Researcher: The target is a glyoxalase family protein from Bifidobacterium: MIDHITLHVSDVGRSLEFYTRLLAPLGYITKVRHGETVGFGANDGTPRSDFYLSPRPASVEPSPQAAAPEQPSPVTHIAFRADGESSVRRFHQAGIAAGGKDNGEAGPRDYHPGYYAAFIVDPDGNNIEAVVDWSHHATLPAASPRDS

The starting design is a 94-residue minibinder: SKKEFKKYFPKIVKEAIKKIKKEIGAKSDSDTEVIKIKPDEGAFDIIKDGEKFIFLAVLEEDDNGDLYFFVEVVKYSPDSSEELLNFNFNIKKQ

Folding the sequences together gives this model.
Amino acid sequence: MIDHITLHVSDVGRSLEFYTRLLAPLGYITKVRHGETVGFGANDGTPRSDFYLSPRPASVEPSPQAAAPEQPSPVTHIAFRADGESSVRRFHQAGIAAGGKDNGEAGPRDYHPGYYAAFIVDPDGNNIEAVVDWSHHATLPAASPRDS
Amino acid sequence: SKKEFKKYFPKIVKEAIKKIKKEIGAKSDSDTEVIKIKPDEGAFDIIKDGEKFIFLAVLEEDDNGDLYFFVEVVKYSPDSSEELLNFNFNIKKQ
């Protein structure tokens, strides 16, 4: 089980505002700041944070041979659990409103049963997903009661 | 849609200011600033008494098929955030 993830961003202040807006529909709040690192976690009354923003290391000093960047910035894909389909839709709208790029409207996916997800590209090009599936499905088939 | 956000944005903002004043105990609208982030997408901020409140309005449909905006409010600072409140803004009652 992953305990936490740190995302290295080009501008912590910008990403902090972006993720505060993006993750609010999922019940995430900022919980800790440790130097330039900010931690988000579910608003669950605990100190637990599982998503951190840190600055990328500063670009190396200009080198005589570095006329242009030769490598693209690394990007990643992170999926957050949602409480239901409404939270997925709110996540997608929040991401658009926060200035993220639409990368998949809220809707079902052909991954595994009940998969319902939305995708937003963050300011650094990372693909951020909110998802709910069979384990938390808001609409069950009739006669399919779920244990608590 | 962008049309519904644009049509109702001024009324949503007015209600948002009312909710913030009640929540923080403010008595006047002095030192209140509205920042349009993407108003046609339901995003705006309110700065009130030096504090920032992030608003996200989402157009939704209830069980009767009636449209409303679900509005979520986060009190924001660089060190922390707090889900302050949410409310529905019913289009039919406007």
């Amino acid at each position: 089980m992953i305990d936490h993830i740190t995302l290295h961003v080009s501008d912590v202040g910008r990403s902090l505002e972006f993720y505060t807006r993006l993750l609010a529909p999922l019940g995430y709040i900022t919980k800790v700041r440790h130097g330039e690192t900010v931690g988000f976690g579910a608003n669950d009354g605990t100190p637990r944070s599982d998503f951190y923003l840190s600055p990328r290391p500063a670009s190396v000093e200009p080198s005589p041979q570095a006329a242009a960047p030769e490598q693209p910035s690394p990007v990643t894909h992170i999926a957050f659990r949602a409480d239901g389909e409404s939270s997925v839709r709110r996540f997608h709208q929040a991401g658009i409103a926060a200035g993220g790029k639409d990368n998949g409207e809220a809707g079902p996916r052909d991954y595994h049963p009940g998969y319902y997800a939305a995708f937003i590209v963050d300011p650094d090009g990372n693909n951020i997903e909110a998802v709910v599936d069979w384990s938390h499905h808001a609409t069950l088939p009739a006669a399919s009661p779920r244990d608590s | 849609s962008k049309k519904e956000f644009k049509k109702y944005f001024p009324k949503i903002v007015k209600e948002a200011i009312k909710k913030i004043k009640k929540e923080i105990g403010a008595k006047s609208d002095s030192d209140t600033e509205v920042i349009k982030i993407k108003p046609d997408e339901g995003a705006f901020d309110i700065i009130k008494d030096g504090e920032k409140f992030i608003f996200l309005a989402v157009l939704e449909e209830d069980d009767n098929g009636d449209l409303y905006f679900f509005v979520e409010v986060v009190k924001y600072s660089p060190d922390s955030s707090e889900e302050l409140l949410n409310f529905n803004f019913n289009i039919k009652k406007q």

Where do they meet?

Modeller: The binder's sheet lies across two target helices, one bearing Glu17, Thr20 and Arg21, the other Arg90, Gln93 and Ala97. A binder loop reaches the target strand holding Thr30 and Arg33. Every structure and outcome here is computed, with no measured affinity behind it. Each trial mutates the binder and is compared with the reference, the best design so far.

Researcher: The first trial is Glu72Ile + Tyr76Phe. Glu72 rests on target Ala24, and Tyr76 on target Leu16, Glu17 and Thr20. I only have budget for variants that improve binding. Does this qualify?

Modeller: It qualifies; predicted binding goes up, and this becomes the reference. Both positions keep their partners, and binder Ile54 gains contact with target Thr20. Shedding a charge and a hydroxyl probably makes these side chains easier to bury, though neither mutation can be credited alone.

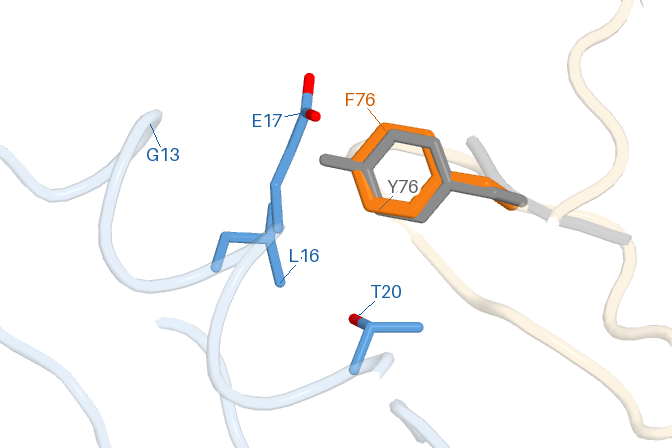
Tyr76Phe beside target Leu16, Glu17 and Thr20, with the old side chain gray, the new one orange and target residues blue. Here and below, any dashes link polar atoms that lie close in one sampled model; the text counts only contacts that most of the models share.

Researcher: Loop residue Asp79 grazes the target from Thr30 to Arg33. Does Asp79Leu strengthen or weaken the complex?

Modeller: It weakens the predicted complex greatly, leaving no reliable placement for the binder. Aspartate may support the loop's shape or complement the positive charge of target Lys31 and Arg33, and leucine would do neither.

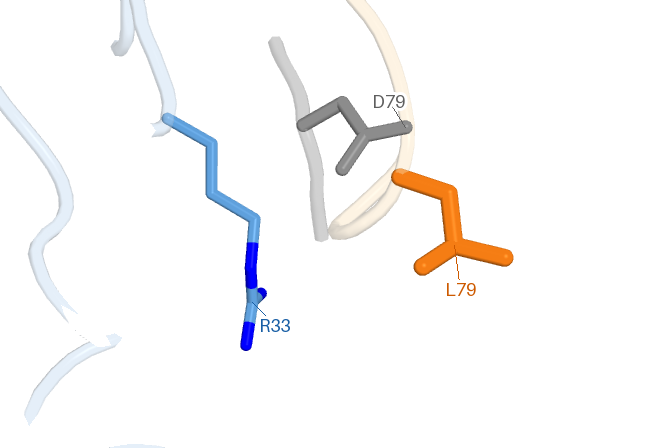
Asp79Leu near target Arg33, overlaid on the earlier pose.

Researcher: Leu56, in the binder's third strand, lies against target Arg21. If we make Leu56Met, do we lose affinity?

Modeller: Yes, predicted affinity falls sharply. Methionine still touches Arg21 and also reaches target Ala94, so the contacts don't explain the loss. Perhaps branched leucine fits better than a flexible chain.

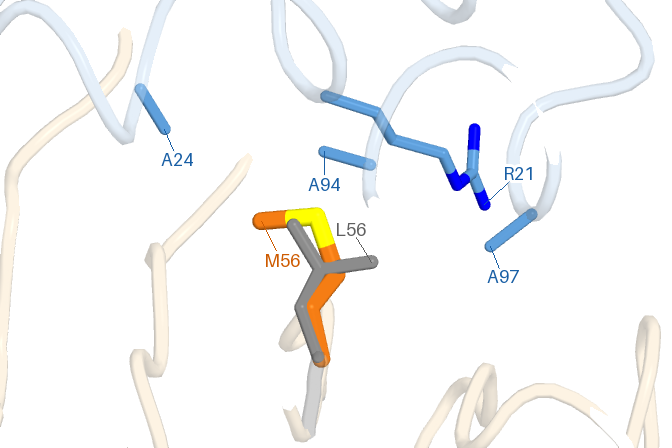
Leu56Met among target Arg21, Ala24, Ala94 and Ala97.

Researcher: Ile37 leans on target Arg21, while Asp45 forms a salt bridge with it, close to the like charge of target Glu17. How should Ile37Leu + Asp45Trp rank against the reference?

Modeller: Far below it in predicted binding, with no dependable pose. Tryptophan cannot make that salt bridge and adds considerable bulk, a plausible cause, though Ile37Leu may contribute.

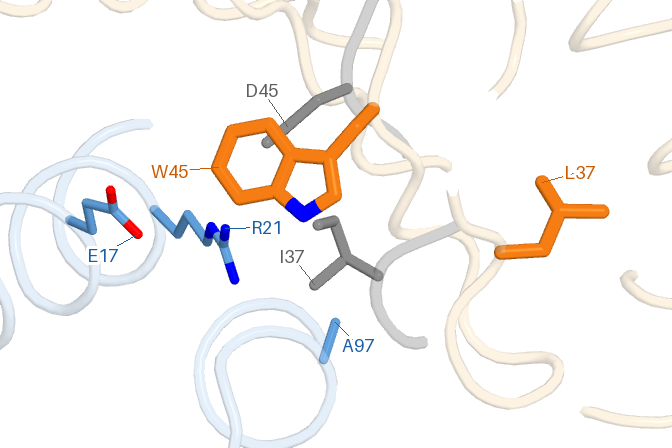
Ile37Leu and Asp45Trp with target Glu17, Arg21 and Ala97.

Researcher: Phe44 just brushes target Arg21, and Ser81 hydrogen-bonds to target Thr30 through backbone and side chain. Give me a call on Phe44Trp + Ser81Thr: keep, cut, or indifferent?

Modeller: Cut; computed binding worsens severely. Tryptophan remains marginal to the interface. Threonine adds packing on Thr30 and keeps the other hydrogen bonds, but the one joining the two backbones disappears. Its branching may distort the loop, or the larger ring may disturb the fold.

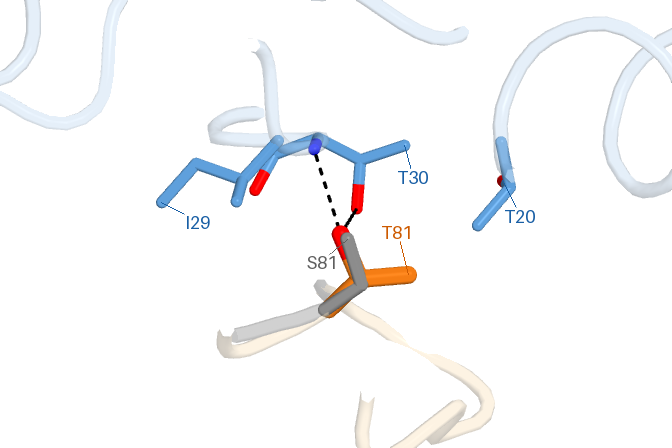
Ser81Thr beside target Thr20, Ile29 and Thr30.

Researcher: Next is Leu56Thr + Ser77Asn. Leu56 meets target Arg21, and Ser77 skims target Leu16 and Thr30. Does the pair earn a place in my budget?

Modeller: It doesn't; predicted binding drops steeply and the binder's position becomes uncertain. Small, polar threonine may underfill leucine's space, but the loop mutation could also be responsible.

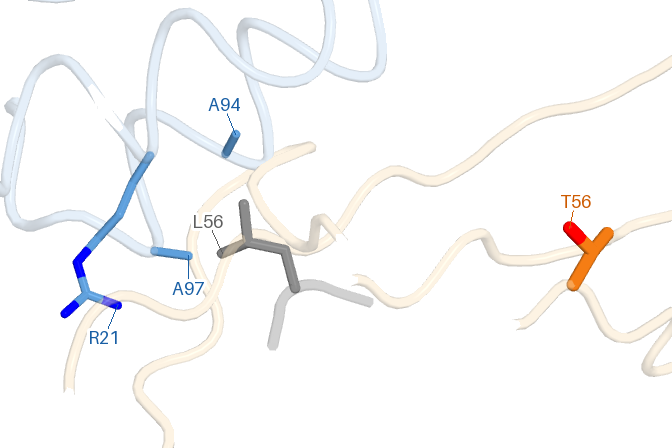
Leu56Thr near target Arg21, Ala94 and Ala97, overlaid on the earlier pose.

Researcher: Val58 sits against target Arg90 and Gln93, and Glu60 both packs and forms a salt bridge with Arg90. Does Val58Tyr + Glu60Ala strengthen or weaken the complex?

Modeller: It weakens it badly in the prediction, and no convincing pose emerges. Alanine gives up the charge pairing, while tyrosine may crowd the helix. Either could account for the result.

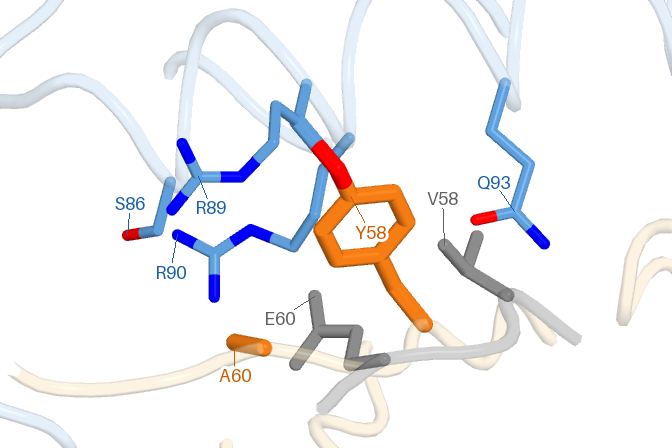
Val58Tyr and Glu60Ala facing target Arg89, Arg90 and Gln93.

Researcher: Lys52 has a salt bridge to target Glu17 but sits near the positive Arg21. With Lys52Leu, do we lose affinity?

Modeller: Yes, expected affinity falls a long way, and the binder has no trustworthy placement. Leucine removes both attraction and repulsion, so the pairing with Glu17 seems to matter more.

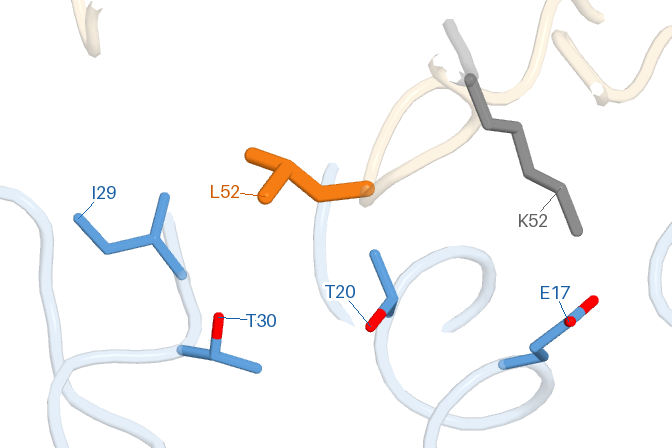
Lys52Leu near target Glu17, Thr20, Ile29 and Thr30, overlaid on the earlier pose.

Researcher: Glu83, in the binder's fifth strand, only grazes target Ile29. Where does Glu83Leu rank?

Modeller: Above the reference in predicted binding, so it takes over. Leucine lightly touches target Ile29 and Asn43. A nonpolar side chain probably suits the isoleucine better than a carboxylate, although the contact is slight.

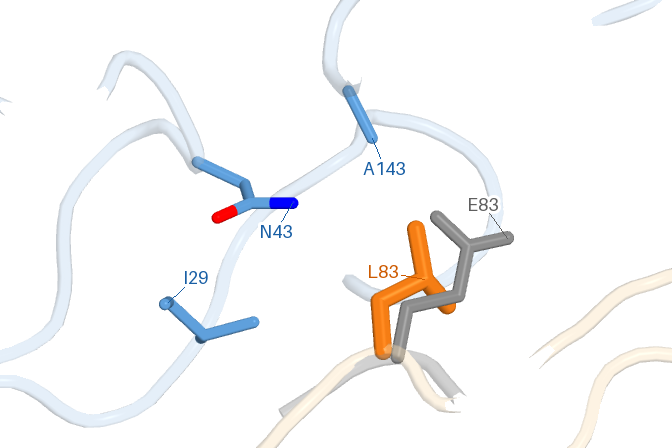
Glu83Leu with target Ile29, Asn43 and Ala143.

Researcher: Ser80 hydrogen-bonds through its backbone to target Thr30. Ser80Lys: keep, cut, or indifferent?

Modeller: Indifferent; predicted binding is about flat, and serine stays. Lysine makes the same backbone bond and its side chain gains no partner, which likely explains the tie.

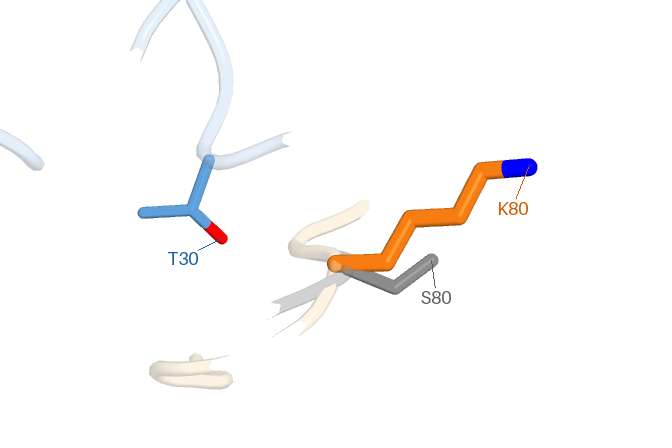
Ser80Lys beside target Thr30.

Researcher: Binder Lys27 has no lasting contact with the target, and Glu82 brushes target Ile29. Is Lys27Ser + Glu82Gln worth my budget?

Modeller: It is; computed binding goes up, giving a new reference. Neither new residue holds a target contact, and binder Ile54 loses its touch on Thr20, so contacts offer no explanation. Removing these charges may act indirectly.

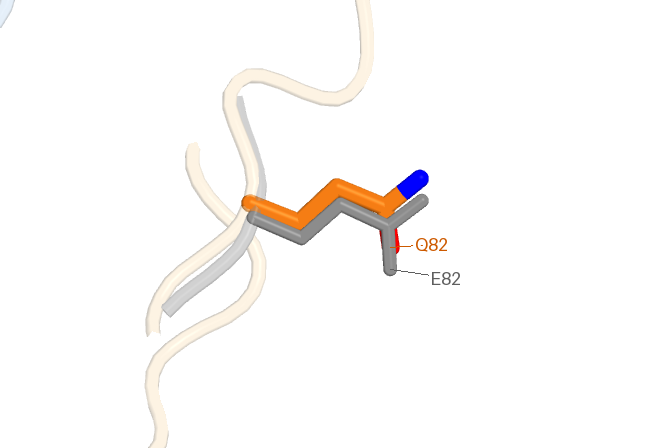
Glu82Gln, with no target residue close enough to draw.

Researcher: Leu56 still rests on target Arg21, and Ser80's backbone bonds to target Thr30. Does Leu56Asn + Ser80Lys strengthen or weaken the complex?

Modeller: The modelled complex is much weaker, without a settled pose. Since Ser80Lys was neutral on the previous reference, suspicion falls on polar asparagine taking a packing position.

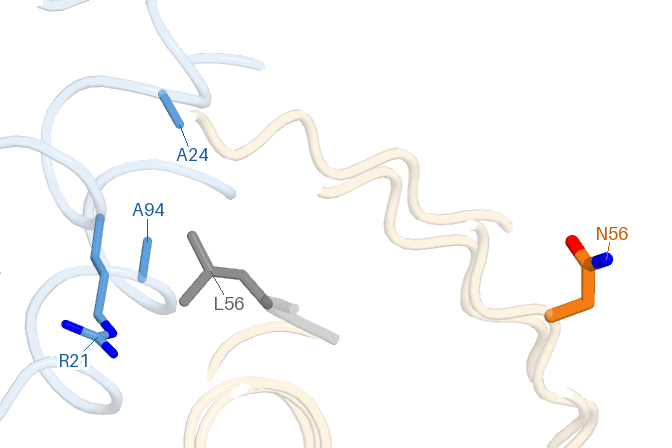
Leu56Asn near target Arg21, Ala24 and Ala94, overlaid on the earlier pose.

Researcher: Binder Glu33 makes no consistent target contact, whereas Leu56 has target Arg21. If we make Glu33Lys + Leu56Asn, do we lose affinity?

Modeller: Yes, predicted affinity falls heavily, and the docking is again unreliable. Asparagine is the common factor with the last trial, although the charge reversal could do its own harm.

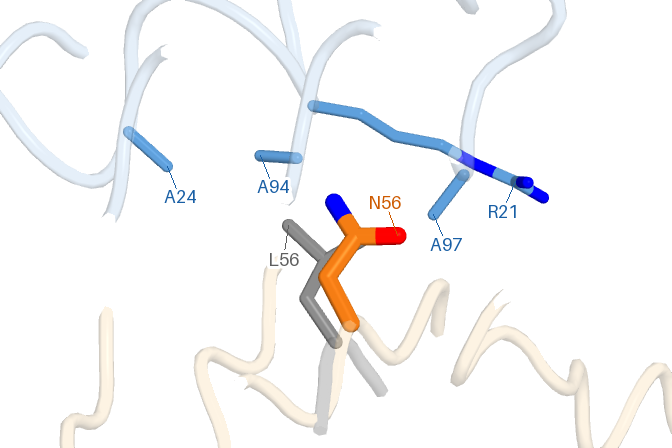
Leu56Asn with target Arg21, Ala24, Ala94 and Ala97.

Researcher: Lys36 has no regular partner on the target, and Ser80 has its backbone bond to target Thr30. How does Lys36Asn + Ser80Lys rank?

Modeller: Far below the reference in the prediction, with no credible pose. The old contacts don't say why. Asparagine may destabilize the first strand, or Lys80 may be less tolerated in this reference.

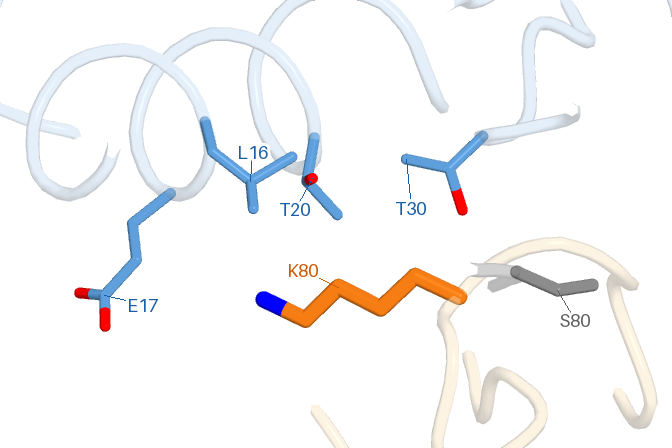
Ser80Lys with target Leu16, Glu17, Thr20 and Thr30.

Researcher: Phe55 doesn't hold any target contact, and its neighbor Leu56 lies on target Arg21. What is your call on Phe55Val + Leu56Asn?

Modeller: Cut; predicted binding worsens, though less drastically. Val55's backbone and Asn56 both hydrogen-bond to Arg21. Binder Ile54 and Pro78 gain packing on target Thr20 and Leu16 respectively, while Leu83 loses target Gly27 and Asn43. The new hydrogen bonds apparently don't repay the lost leucine packing.

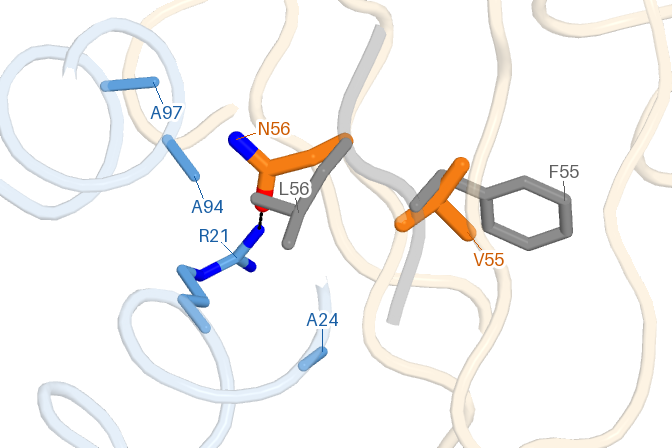
Phe55Val and Leu56Asn near target Arg21, Ala24, Ala94 and Ala97.

Researcher: Take Leu56Asn alone, replacing the leucine against target Arg21. Does it qualify for my budget?

Modeller: It doesn't; expected binding goes down sharply, and no pose can be trusted. This mutation is therefore enough to cause a large loss, which Phe55Val appears to soften. With methionine also faring poorly, the position seems to need leucine's shape as well as its nonpolar character.

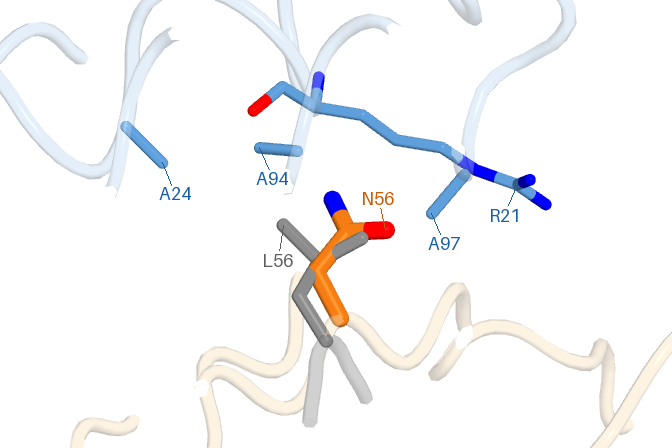
Leu56Asn facing target Arg21, Ala24, Ala94 and Ala97.

Researcher: Glu15, in the binder's helix, has no stable target contact, while Ser80's backbone holds target Thr30. Does Glu15Lys + Ser80Lys strengthen or weaken the complex?

Modeller: It weakens predicted binding greatly and leaves the pose unresolved. Added positive charge may disfavor an arginine-bearing site or unsettle the binder. Every pairing with Ser80Lys has fared badly on this reference, but its own share is unknown.

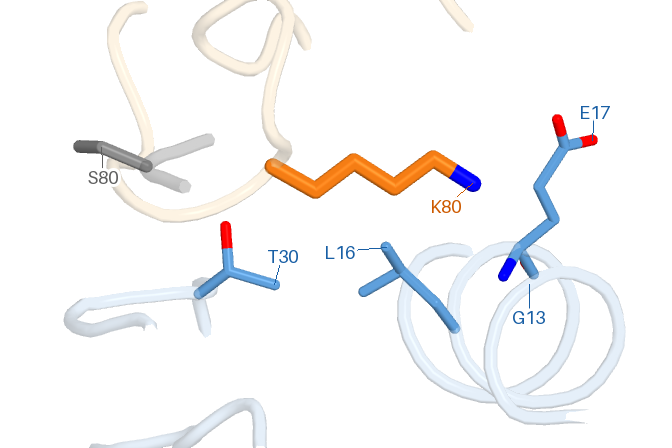
Ser80Lys near target Leu16, Glu17 and Thr30, overlaid on the earlier pose.

Researcher: Ile54 packs against target Arg21, and Phe76 against target Leu16, Glu17 and Thr20. With Ile54Tyr + Phe76Trp, do we lose affinity?

Modeller: Yes, computed affinity falls substantially. Both rings keep the old partners and tyrosine adds Thr20, but the binder shifts. Leu56 trades target Arg21 for Ala94, and binder Val74 and Leu84 reach target Thr20 and Gly27. Binder Ala43 and Val58 lose target Ala97 and Arg90. The added bulk probably pushes the sheet out of its fit.

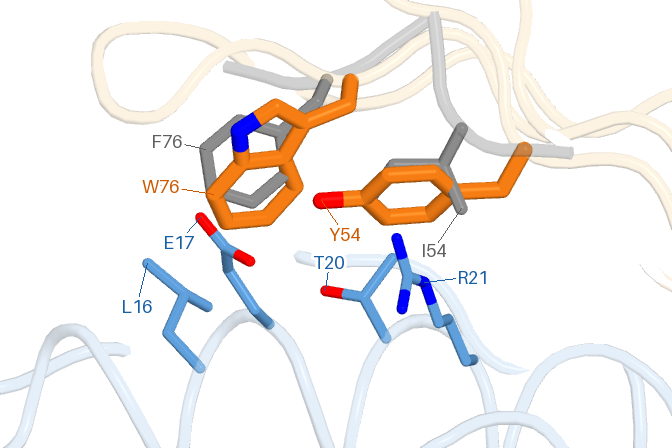
Ile54Tyr and Phe76Trp against target Leu16, Glu17, Thr20 and Arg21.

Researcher: Which design is best overall?

Modeller: The one carrying Lys27Ser + Glu72Ile + Tyr76Phe + Glu82Gln + Glu83Leu. Its predicted binding is far better than the start's, and its interface is modelled with confidence.

Its sequence is: SKKEFKKYFPKIVKEAIKKIKKEIGASSDSDTEVIKIKPDEGAFDIIKDGEKFIFLAVLEEDDNGDLYFFVIVVKFSPDSSQLLLNFNFNIKKQ

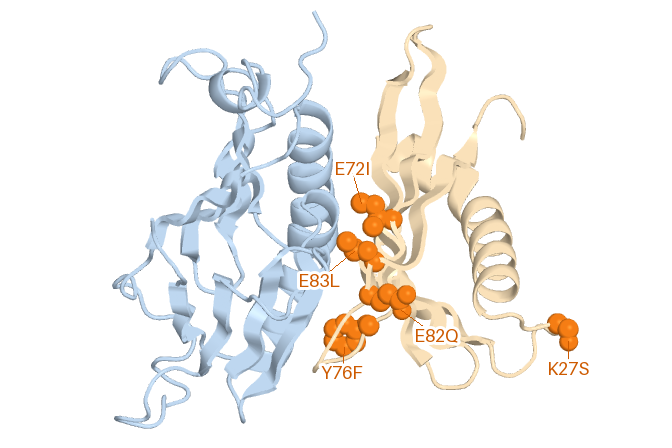
The final complex, target pale blue and binder pale orange, with side chains that differ from the start as orange spheres.

Researcher: What does this target want from a binder?

Modeller: The predictions favor close-fitting nonpolar side chains across its helices: Ile54 and Leu56 on target Arg21, Val58 on Arg90 and Gln93, Ile72 on Pro25, and Phe76 on Leu16, Glu17 and Thr20. Binder Leu83 extends this surface to target Ala24, Gly27, Ile29 and Asn43.

Around that packing they favor complementary charges: Lys52 for target Glu17, Asp45 for Arg21 and Glu60 for Arg90. The loop does best with Asp79 beside target Arg33, and Ser80 and Ser81 hydrogen-bonding to target Thr30.

They argue against replacing Leu56, Lys52 or Asp79 and, less certainly because the mutations came in pairs, against larger aromatic rings, lost salt bridges at 45 and 60, and added positive charge. Extra contacts alone are no sign of better predicted binding.